# Nanobody substitutions against a RelE/ParE family toxin

The target is a type II toxin-antitoxin system RelE/ParE family toxin from Flavobacterium.

Target sequence: MVKEVVWSEIAELQIKLISELYELQSSKLKAKNLIKEIVTSSMVLKKFPELGTKQEVYPARNYYYRYILTGHYKLIYFISNQSIVIATVFDTRQNPEKLNIFLNENF

Starting nanobody binder, numbered sequentially: EVQLVESGGGLVQPGGSLRLSCVGSGRISSIESRGWYRQAPGQEPEFLARIFFLGTTRYADSVKGRFTISRDLAKSTVYLQMDYLKPEDTAVYYCNARLIRPNGEAWGQGTQVTVSS

Co-folded model of the target and the binder:
């Protein structure tokens, strides 16, 4: 079963912000390569939608979100009828409570 | 719910320009892409432009070269820059969002654009 990978506008905003930060701290080339790696890594989910680890959300909603890792970033996704939806991209070096808040606010 | 609110419509002379804005609120995490449509009285709705992942755009032939879609993701806002307006561009302009949870579309209430001498 092959599902399409779709990116929310919020997830796209997150990779744009990541790119801008890397550009300031390193280089345009390094930022470009990171974004390509993030986007490319999501494509495995087309064939293997349940590949990612279940993402814990408090209070417990353990059936909604999964993640895969690319470097320091979680690609947070959920599986819908015909799509794998990338809901956001989260820098794991941040306070994990920020991710929990985001996921709770999107119900 | 995703809510879309258009602004920037109005009366303009032929050859003039307007910039429409579409602000999204509510469950905007559900938005995949946004586009613009218009409808004149007694006519079918007409697709104008859509902006997709990584900024890819699509335009109807009728407006290509005159209309430009753009966005500010941080503000959850999509714009339609309309140049060289003609009386034929007179219509209500609607913002549309394609949604991914649940699958579907959201529509704004529309903003009137009138091109007249």
């Amino acid at each position: 079963m092959v599902k399409e990978v779709v990116w929310s506008e919020i997830a796209e905003l997150q990779i744009k912000l990541i790119s801008e930060l890397y550009e300031l701290q390193s280089s345009k080339l390094k930022a470009k390569n990171l974004i390509k790696e993030i986007v490319t890594s999501s494509m495995v989910l087309k064939k293997f939608p349940e590949l990612g680890t279940k993402q814990e959300v408090y209070p417990a909603r353990n059936y909604y979100y999964r993640y895969i890792l690319t470097g320091h970033y979680k690609l947070i996704y959920f599986i819908s009828n015909q799509s794998i939806v990338i809901a956001t991209v989260f820098d794991t070096r941040q306070n994990p409570e920020k991710l929990n808040i985001f996921l709770n606010e999107n119900f | 719910e995703v809510q879309l609110v258009e602004s920037g419509g109005g009366l303009v002379q032929p050859g003039g320009s307007l910039r429409l804005s579409c602000v999204g609120s509510g469950r905007i995490s559900s938005i995949e892409s946004r586009g613009w449509y218009r409808q004149a009285p007694g006519q079918e709705p007409e697709f104008l432009a859509r902006i997709f992942f990584l900024g890819t755009t699509r335009y109807a032939d009728s407006v290509k070269g005159r209309f430009t879609i753009s966005r500010d993701l941080a503000k959850s806002t999509v714009y339609l820059q309309m140049d060289y307006l003609k009386p034929e561009d007179t219509a209500v302009y609607y913002c549309n969002a394609r949604l991914i949870r649940p699958n579907g579309e959201a529509w704004g209430q529309g903003t009137q654009v009138t091109v007249s001498s």

All structures here are computed, and every verdict on binding comes from a prediction, not a measurement.

## Candidate 1

Q: What does p.Ile31Gly do in the binder's CDR1?

A: Predicted affinity is far lower, and no reliable pose emerges. Ile31 packs against target Glu9, and their backbones share a hydrogen bond. Glycine removes the packing side chain and may loosen the loop.

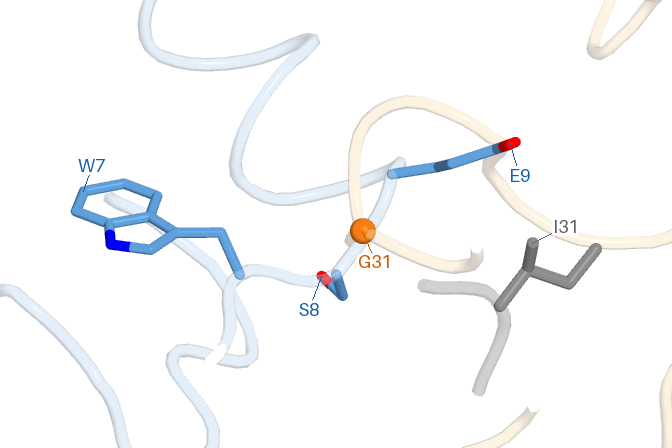
Position 31 with p.Ile31Gly, overlaid on the earlier pose, with the old side chain gray, the new residue orange and target Trp7, Ser8 and Glu9 blue. Here and below, any dashes link polar atoms that lie close in one sampled model; the text counts only contacts that most of the models share.

## Candidate 2

Q: How does p.Ser33Tyr in CDR1 compare with the incumbent, the best design so far?

A: It ranks about level, so the starting design stays. Serine and tyrosine both only graze target Glu9, and the ring finds no substantial new contact.

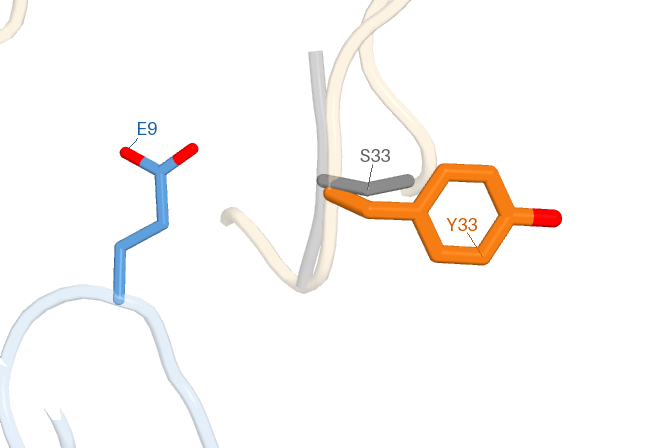
The p.Ser33Tyr substitution beside target Glu9.

## Candidate 3

Q: What follows from p.Glu32Arg and p.Arg34Ile in CDR1?

A: Predicted affinity is essentially unchanged, and the incumbent stays. The pose shifts: binder position 32 trades target Val6 for Leu13 and Lys16, while uncharged Ile34 loses the salt bridge to target Glu9. The new packing may offset that loss.

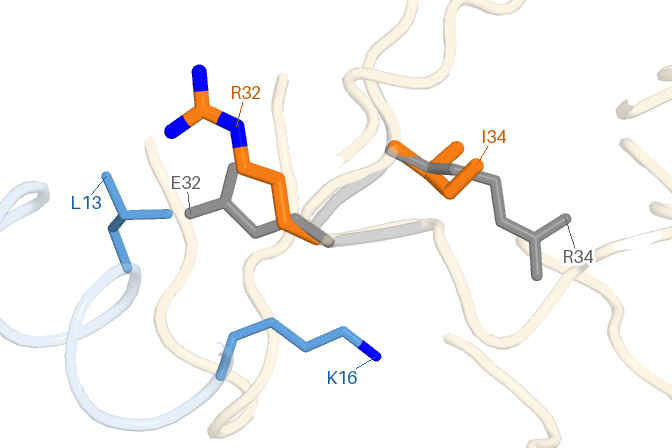
The p.Glu32Arg and p.Arg34Ile substitutions with target Leu13 and Lys16, the old binder overlaid on the new pose.

## Candidate 4

Q: How does p.Leu54Ile in CDR2 fare with p.Ile100His in CDR3?

A: The modelled interface deteriorates sharply, leaving no dependable pose. In the incumbent, Leu54's backbone hydrogen-bonds to target Glu12, and Ile100 rests on target Ser8 and Val85. Branching near the backbone at 54 or a polar ring at 100 could be responsible.

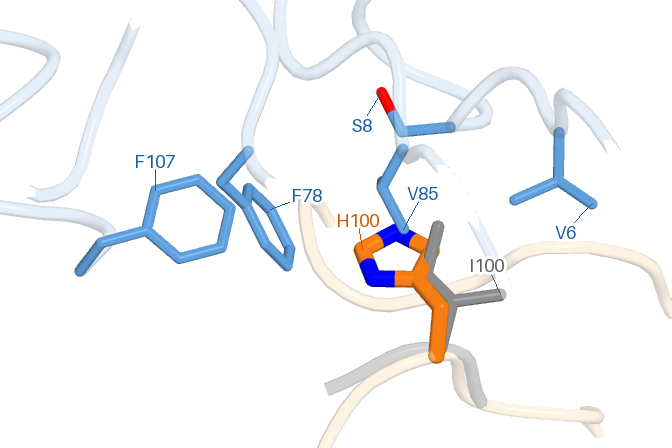
The p.Ile100His substitution with target Val6, Ser8, Phe78, Val85 and Phe107.

## Candidate 5

Q: What is the effect of p.Arg27Lys in CDR1?

A: Predicted affinity holds roughly steady, and the incumbent remains. The positive charge is kept, and a glancing contact moves from target Asn106 and Phe107 to Glu105. Binder Ser29 loses its hydrogen bond to Asn106 at no evident cost.

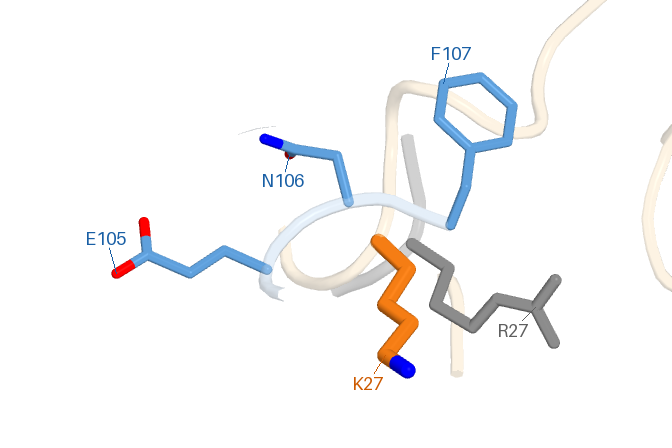
The p.Arg27Lys substitution near target Glu105, Asn106 and Phe107.

## Candidate 6

Q: Where do p.Arg27Thr and p.Ile31Gln, both in CDR1, leave the design?

A: It ranks far lower, with no trustworthy pose. Arg27 only brushes the target, whereas Ile31 packs on target Glu9. Candidate 1 makes the loss of isoleucine the likelier cause, though this pair cannot prove it.

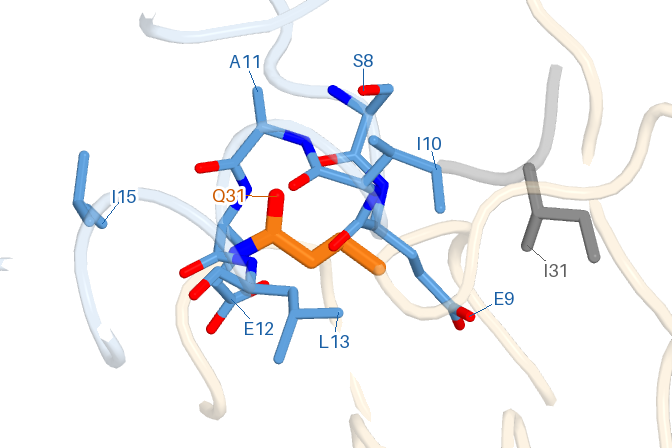
The p.Ile31Gln substitution, overlaid on the earlier pose, beside target residues Ser8 to Leu13 and Ile15.

## Candidate 7

Q: What happens with p.Ile31Ser in CDR1 and p.Arg101Met in CDR3?

A: Predicted affinity decreases greatly, and the binder cannot be placed reliably. Small, polar serine probably cannot reproduce Ile31's packing on target Glu9. Methionine also removes the charge of Arg101, which lies against target Phe78, so either may contribute.

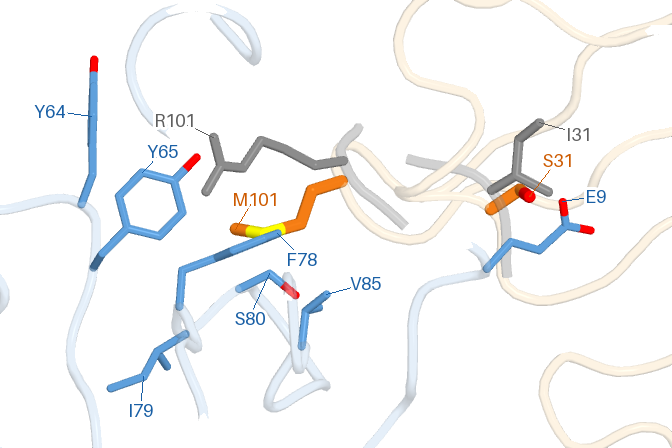
The p.Arg101Met and p.Ile31Ser substitutions, overlaid on the earlier pose, with target residues including Glu9, Tyr65 and Phe78.

## Candidate 8

Q: How do p.Phe53Leu in CDR2 and p.Ile100Asn in CDR3 compare with the incumbent?

A: The candidate ranks much lower and has no credible pose. Phe53 covers target Trp7, Glu12, Ile15 and Val39, a largely hydrophobic patch that leucine may fill less well. Asn100 also puts a polar amide where isoleucine meets target Val85.

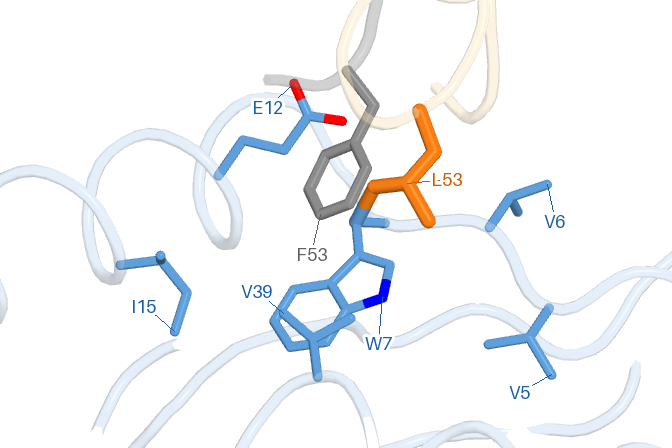
The p.Phe53Leu substitution with target residues including Trp7, Glu12, Ile15 and Val39.

## Candidate 9

Q: What comes of p.Ile28Thr in CDR1 with p.Leu54Gln in CDR2?

A: Predicted affinity increases, making this the incumbent. Thr28 gives up packing on target Ile10 and only grazes Glu9, while Gln54 keeps the backbone hydrogen bond to target Glu12. Binder Arg34 now also packs on Glu9, which may help, but neither substitution is isolated.

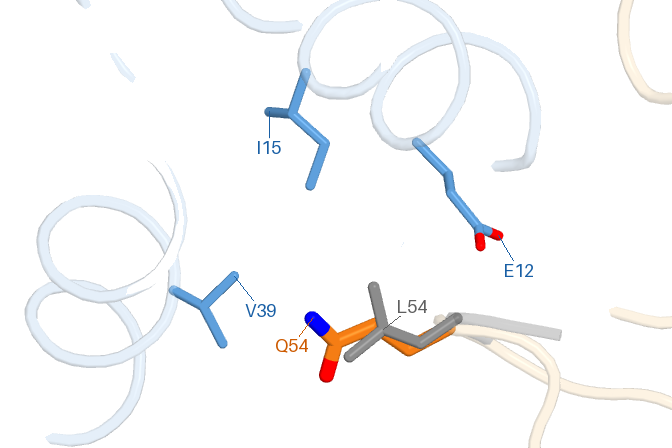
The p.Leu54Gln substitution near target Glu12, Ile15 and Val39.

## Candidate 10

Q: What if p.Thr28Ile and p.Gln54Leu are combined with p.Asn103Arg in CDR3?

A: The modelled interface deteriorates, so Thr28 and Gln54 stay. Leu54 keeps the bond to target Glu12, but neither Ile28 nor Arg103 makes a lasting contact. The cost may lie elsewhere: binder Arg27 loses a hydrogen bond to target Asn106's backbone, and binder Ser29 and Arg34 stop packing on target Ile10 and Glu9, respectively.

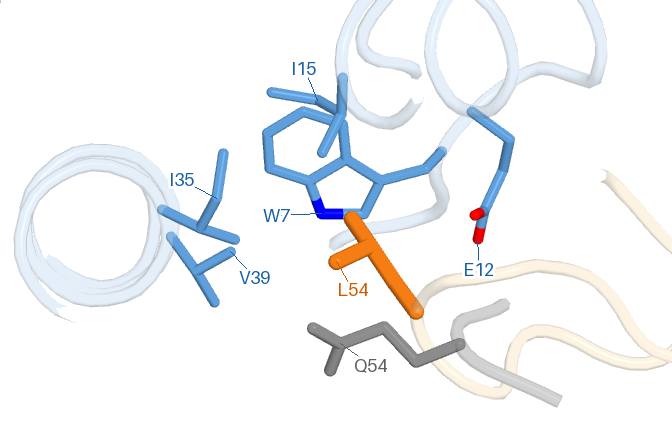
The p.Gln54Leu substitution with target residues including Glu12, Ile15 and Val39.

## Candidate 11

Q: What is the result of p.Ser30Asn and p.Arg34Lys in CDR1 plus p.Ile100Val in CDR3?

A: This candidate ranks higher, and all three carry forward. Lys34 preserves the salt bridge to target Glu9, and the smaller Val100 keeps target Phe78 and Val85 while releasing Ser8. Asn30 leaves target Phe107, but binder Ser29 picks it up and bonds to target Asn106's backbone in place of binder Arg27. Binder Asn103 gains packing on target Gln82. No single substitution can be credited.

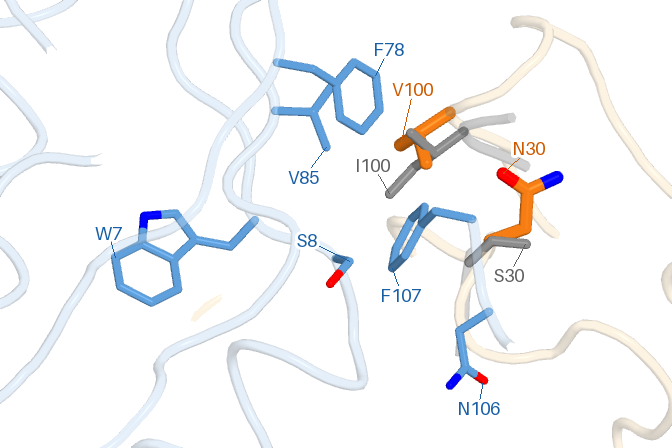
The p.Ile100Val and p.Ser30Asn substitutions with target residues including Phe78, Val85 and Phe107.

## Candidate 12

Q: How does the binder respond to p.Phe53Arg in CDR2 and p.Arg101Asp in CDR3?

A: Predicted affinity is much lower, with no reliable pose. Arginine brings charge to Phe53's hydrophobic patch. Short, acidic aspartate is unlikely to replace Arg101, which in the incumbent packs on target Tyr63, Tyr65 and Phe78 and hydrogen-bonds to Tyr65.

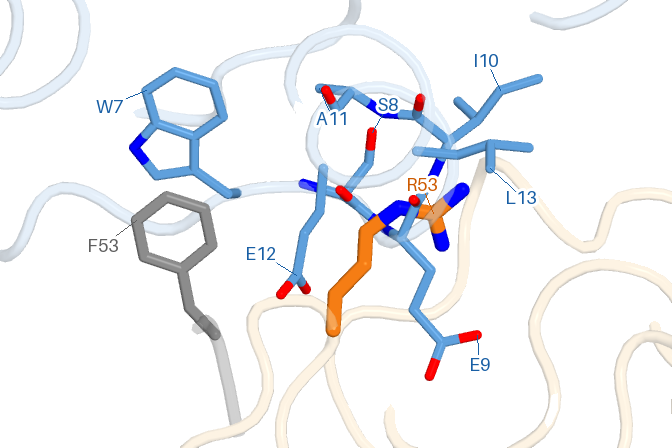
The p.Phe53Arg substitution, overlaid on the earlier pose, beside target residues Trp7 to Leu13.

## Candidate 13

Q: What about p.Ser33Phe in CDR1 with p.Phe53Arg in CDR2?

A: The modelled interface deteriorates severely, and the pose is uncertain. Losing Phe53's ring against target Trp7, Ile15 and Val39 is a plausible cause even with Arg101 intact. Added bulk at 33, where serine just skims target Glu9, may also matter.

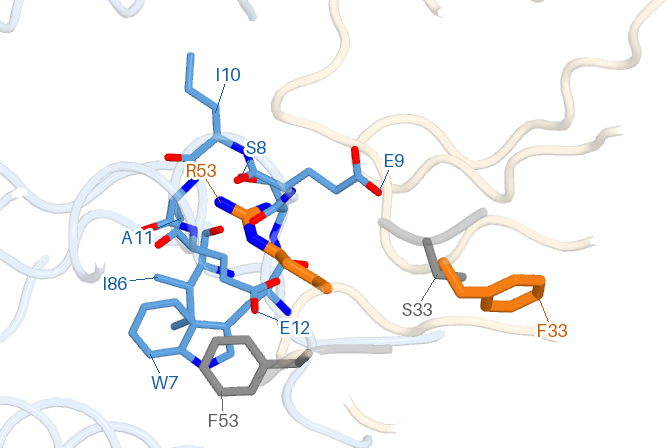
The p.Phe53Arg and p.Ser33Phe substitutions, overlaid on the earlier pose, with target residues including Trp7, Glu9 and Glu12.

## Candidate 14

Q: What do p.Glu32Asp in CDR1 and p.Asn103Asp in CDR3 do?

A: Predicted affinity decreases, and the incumbent stands. The shorter Asp32 exchanges packing on target Val6 for faint contacts from Val6 to Glu9, which may explain the drop. Asp103 still packs on target Gln82, and binder Arg98 gains a hydrogen bond there.

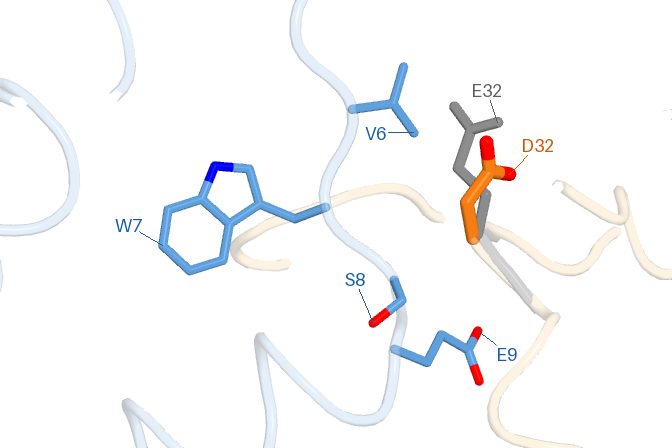
The p.Glu32Asp substitution beside target Val6, Trp7, Ser8 and Glu9.

## Candidate 15

Q: How does p.Ser33Tyr fare in the current incumbent?

A: It ranks far lower and yields no dependable pose, unlike candidate 2. Ser33's marginal contact with target Glu9 does not explain this. The intervening substitutions may leave less room for a ring.

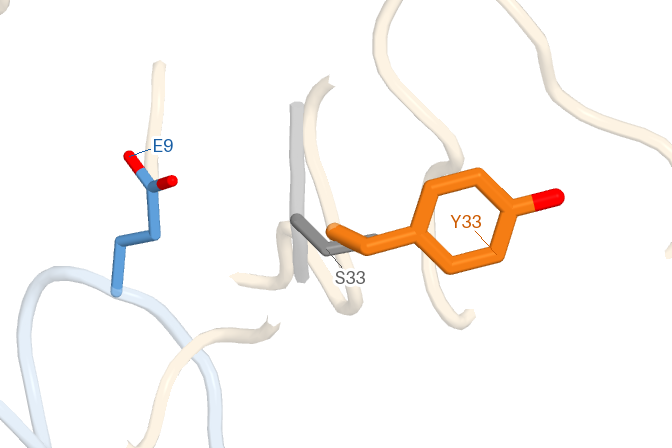
The p.Ser33Tyr substitution near target Glu9, overlaid on the earlier pose.

## Candidate 16

Q: What follows from p.Ser29Gly in CDR1 and p.Phe52Ile in CDR2?

A: The modelled interface improves, and both are kept. Gly29 gives up serine's packing on target Ile10, Asn106 and Phe107 but bonds backbone to backbone with Asn106. Binder Arg27 now packs on Phe107 and hydrogen-bonds to its backbone, despite nearing the like-charged target Arg61. Position 52 only grazes target Glu12 either way. Glycine may help the loop settle, though its effect is not isolated.

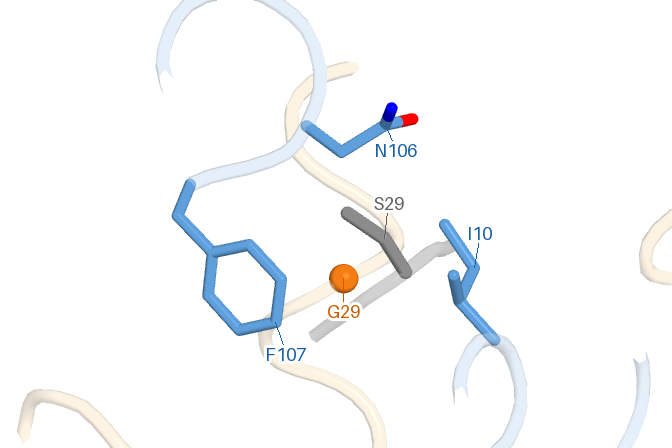
The p.Ser29Gly substitution with target Ile10, Asn106 and Phe107.

## Candidate 17

Q: What is the effect of p.Gly29Ser with p.Lys34Met in CDR1?

A: Predicted affinity decreases steeply, and the pose changes. Ser29 loses the bond to target Asn106, and neutral Met34 loses the salt bridge to target Glu9. Earlier incumbents carry Ser29, which casts suspicion on Met34, although candidate 3 tolerates losing that charge in another setting.

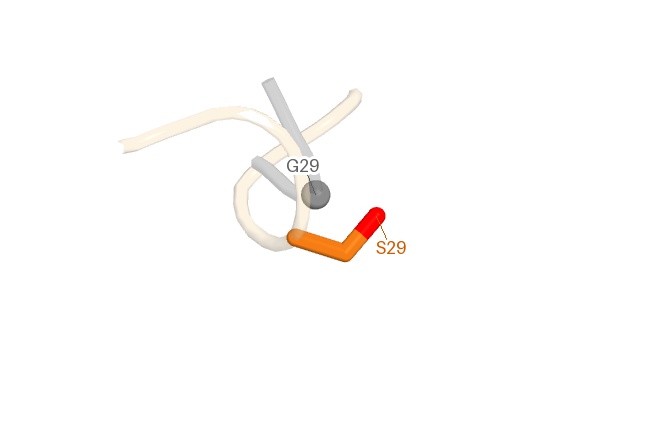
The p.Gly29Ser substitution, the old binder overlaid on the new pose, with no target residue near enough to draw.

## Candidate 18

Q: What does p.Thr28Ile do alone in CDR1?

A: Predicted affinity is higher, giving a new incumbent. Threonine only brushes target Ile10 and Asn106, whereas isoleucine packs on Ile10, a good hydrophobic match. Binder Arg27 also no longer sits close to target Arg61. In hindsight, Gln54 may be what helps candidate 9, though the background differs.

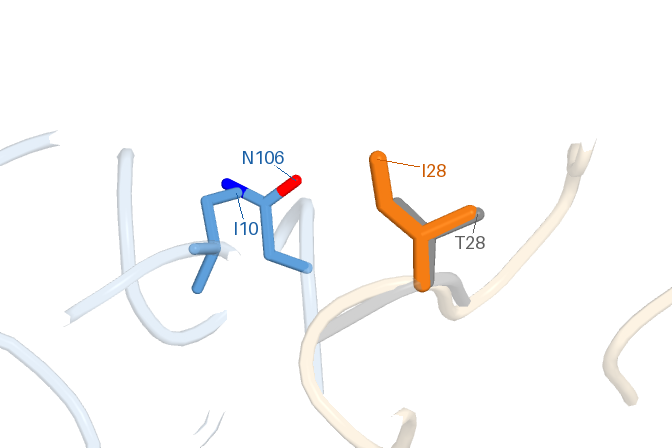
The p.Thr28Ile substitution beside target Ile10 and Asn106.

## Candidate 19

Q: How do p.Ser33Gly in CDR1 and p.Phe53Leu in CDR2 perform?

A: The candidate ranks far lower and is not kept. Leu53 retains target Trp7 and Glu12, adding a backbone hydrogen bond to Glu12, but loses Ile15 and Val39, suggesting an underfilled patch. Gly33 still skims target Glu9. Binder Asn103 loses its packing on target Gln82, and binder Arg27 again approaches target Arg61.

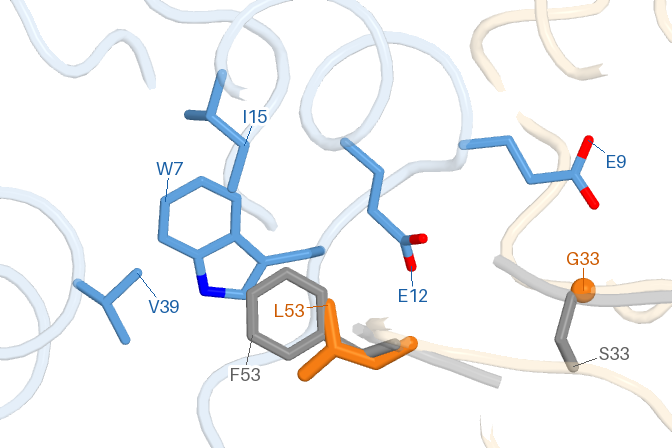
The p.Phe53Leu and p.Ser33Gly substitutions with target Trp7, Glu9, Glu12, Ile15 and Val39.

## The final design

Candidate 18 is the overall best, with a confidently modelled interface and far higher predicted affinity than the start. It carries p.Ser29Gly, p.Ser30Asn, p.Arg34Lys, p.Phe52Ile, p.Leu54Gln and p.Ile100Val.

Final sequence: EVQLVESGGGLVQPGGSLRLSCVGSGRIGNIESKGWYRQAPGQEPEFLARIIFQGTTRYADSVKGRFTISRDLAKSTVYLQMDYLKPEDTAVYYCNARLVRPNGEAWGQGTQVTVSS

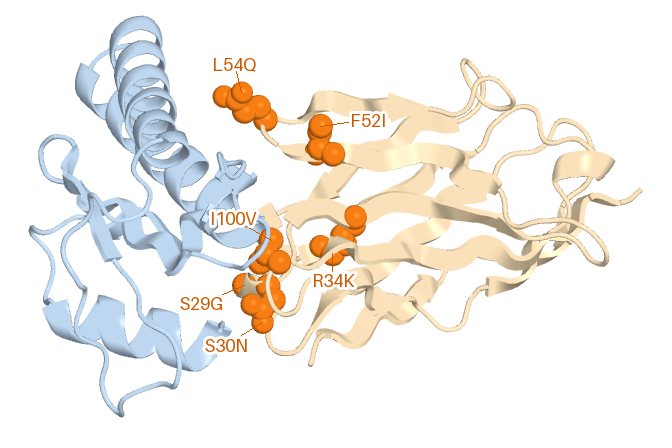
The final complex, with the target pale blue, the binder pale orange and side chains that differ from the start as orange spheres.

## What this target wants

The predictions favor a binder anchored on the target helix bearing Glu9 and Glu12. Glu9 takes packing and a backbone hydrogen bond from binder Ile31, plus a salt bridge from a positive side chain at 34. Glu12 pairs with framework Arg71 and the backbone of Gln54, while framework Leu73 packs along the helix. The large aromatic Phe53 covers target Trp7, Ile15 and Val39.

Around this core, the models favor hydrophobic Ile28 against target Ile10, the longer acid Glu32 against target Val6, and Gly29 and Arg27 along the target's C-terminal end. In CDR3, they favor a compact aliphatic residue at 100 against target Val85, and Arg101 reaching target Tyr63, Tyr65 and Phe78.

The predictions argue against replacing Ile31 with glycine or polar residues, shrinking or charging Phe53, putting polar residues at 100, or removing Arg101. In the later designs they also disfavor a ring at 33 or a neutral residue at 34. Most of these warnings come from combined substitutions, so individual blame remains an inference.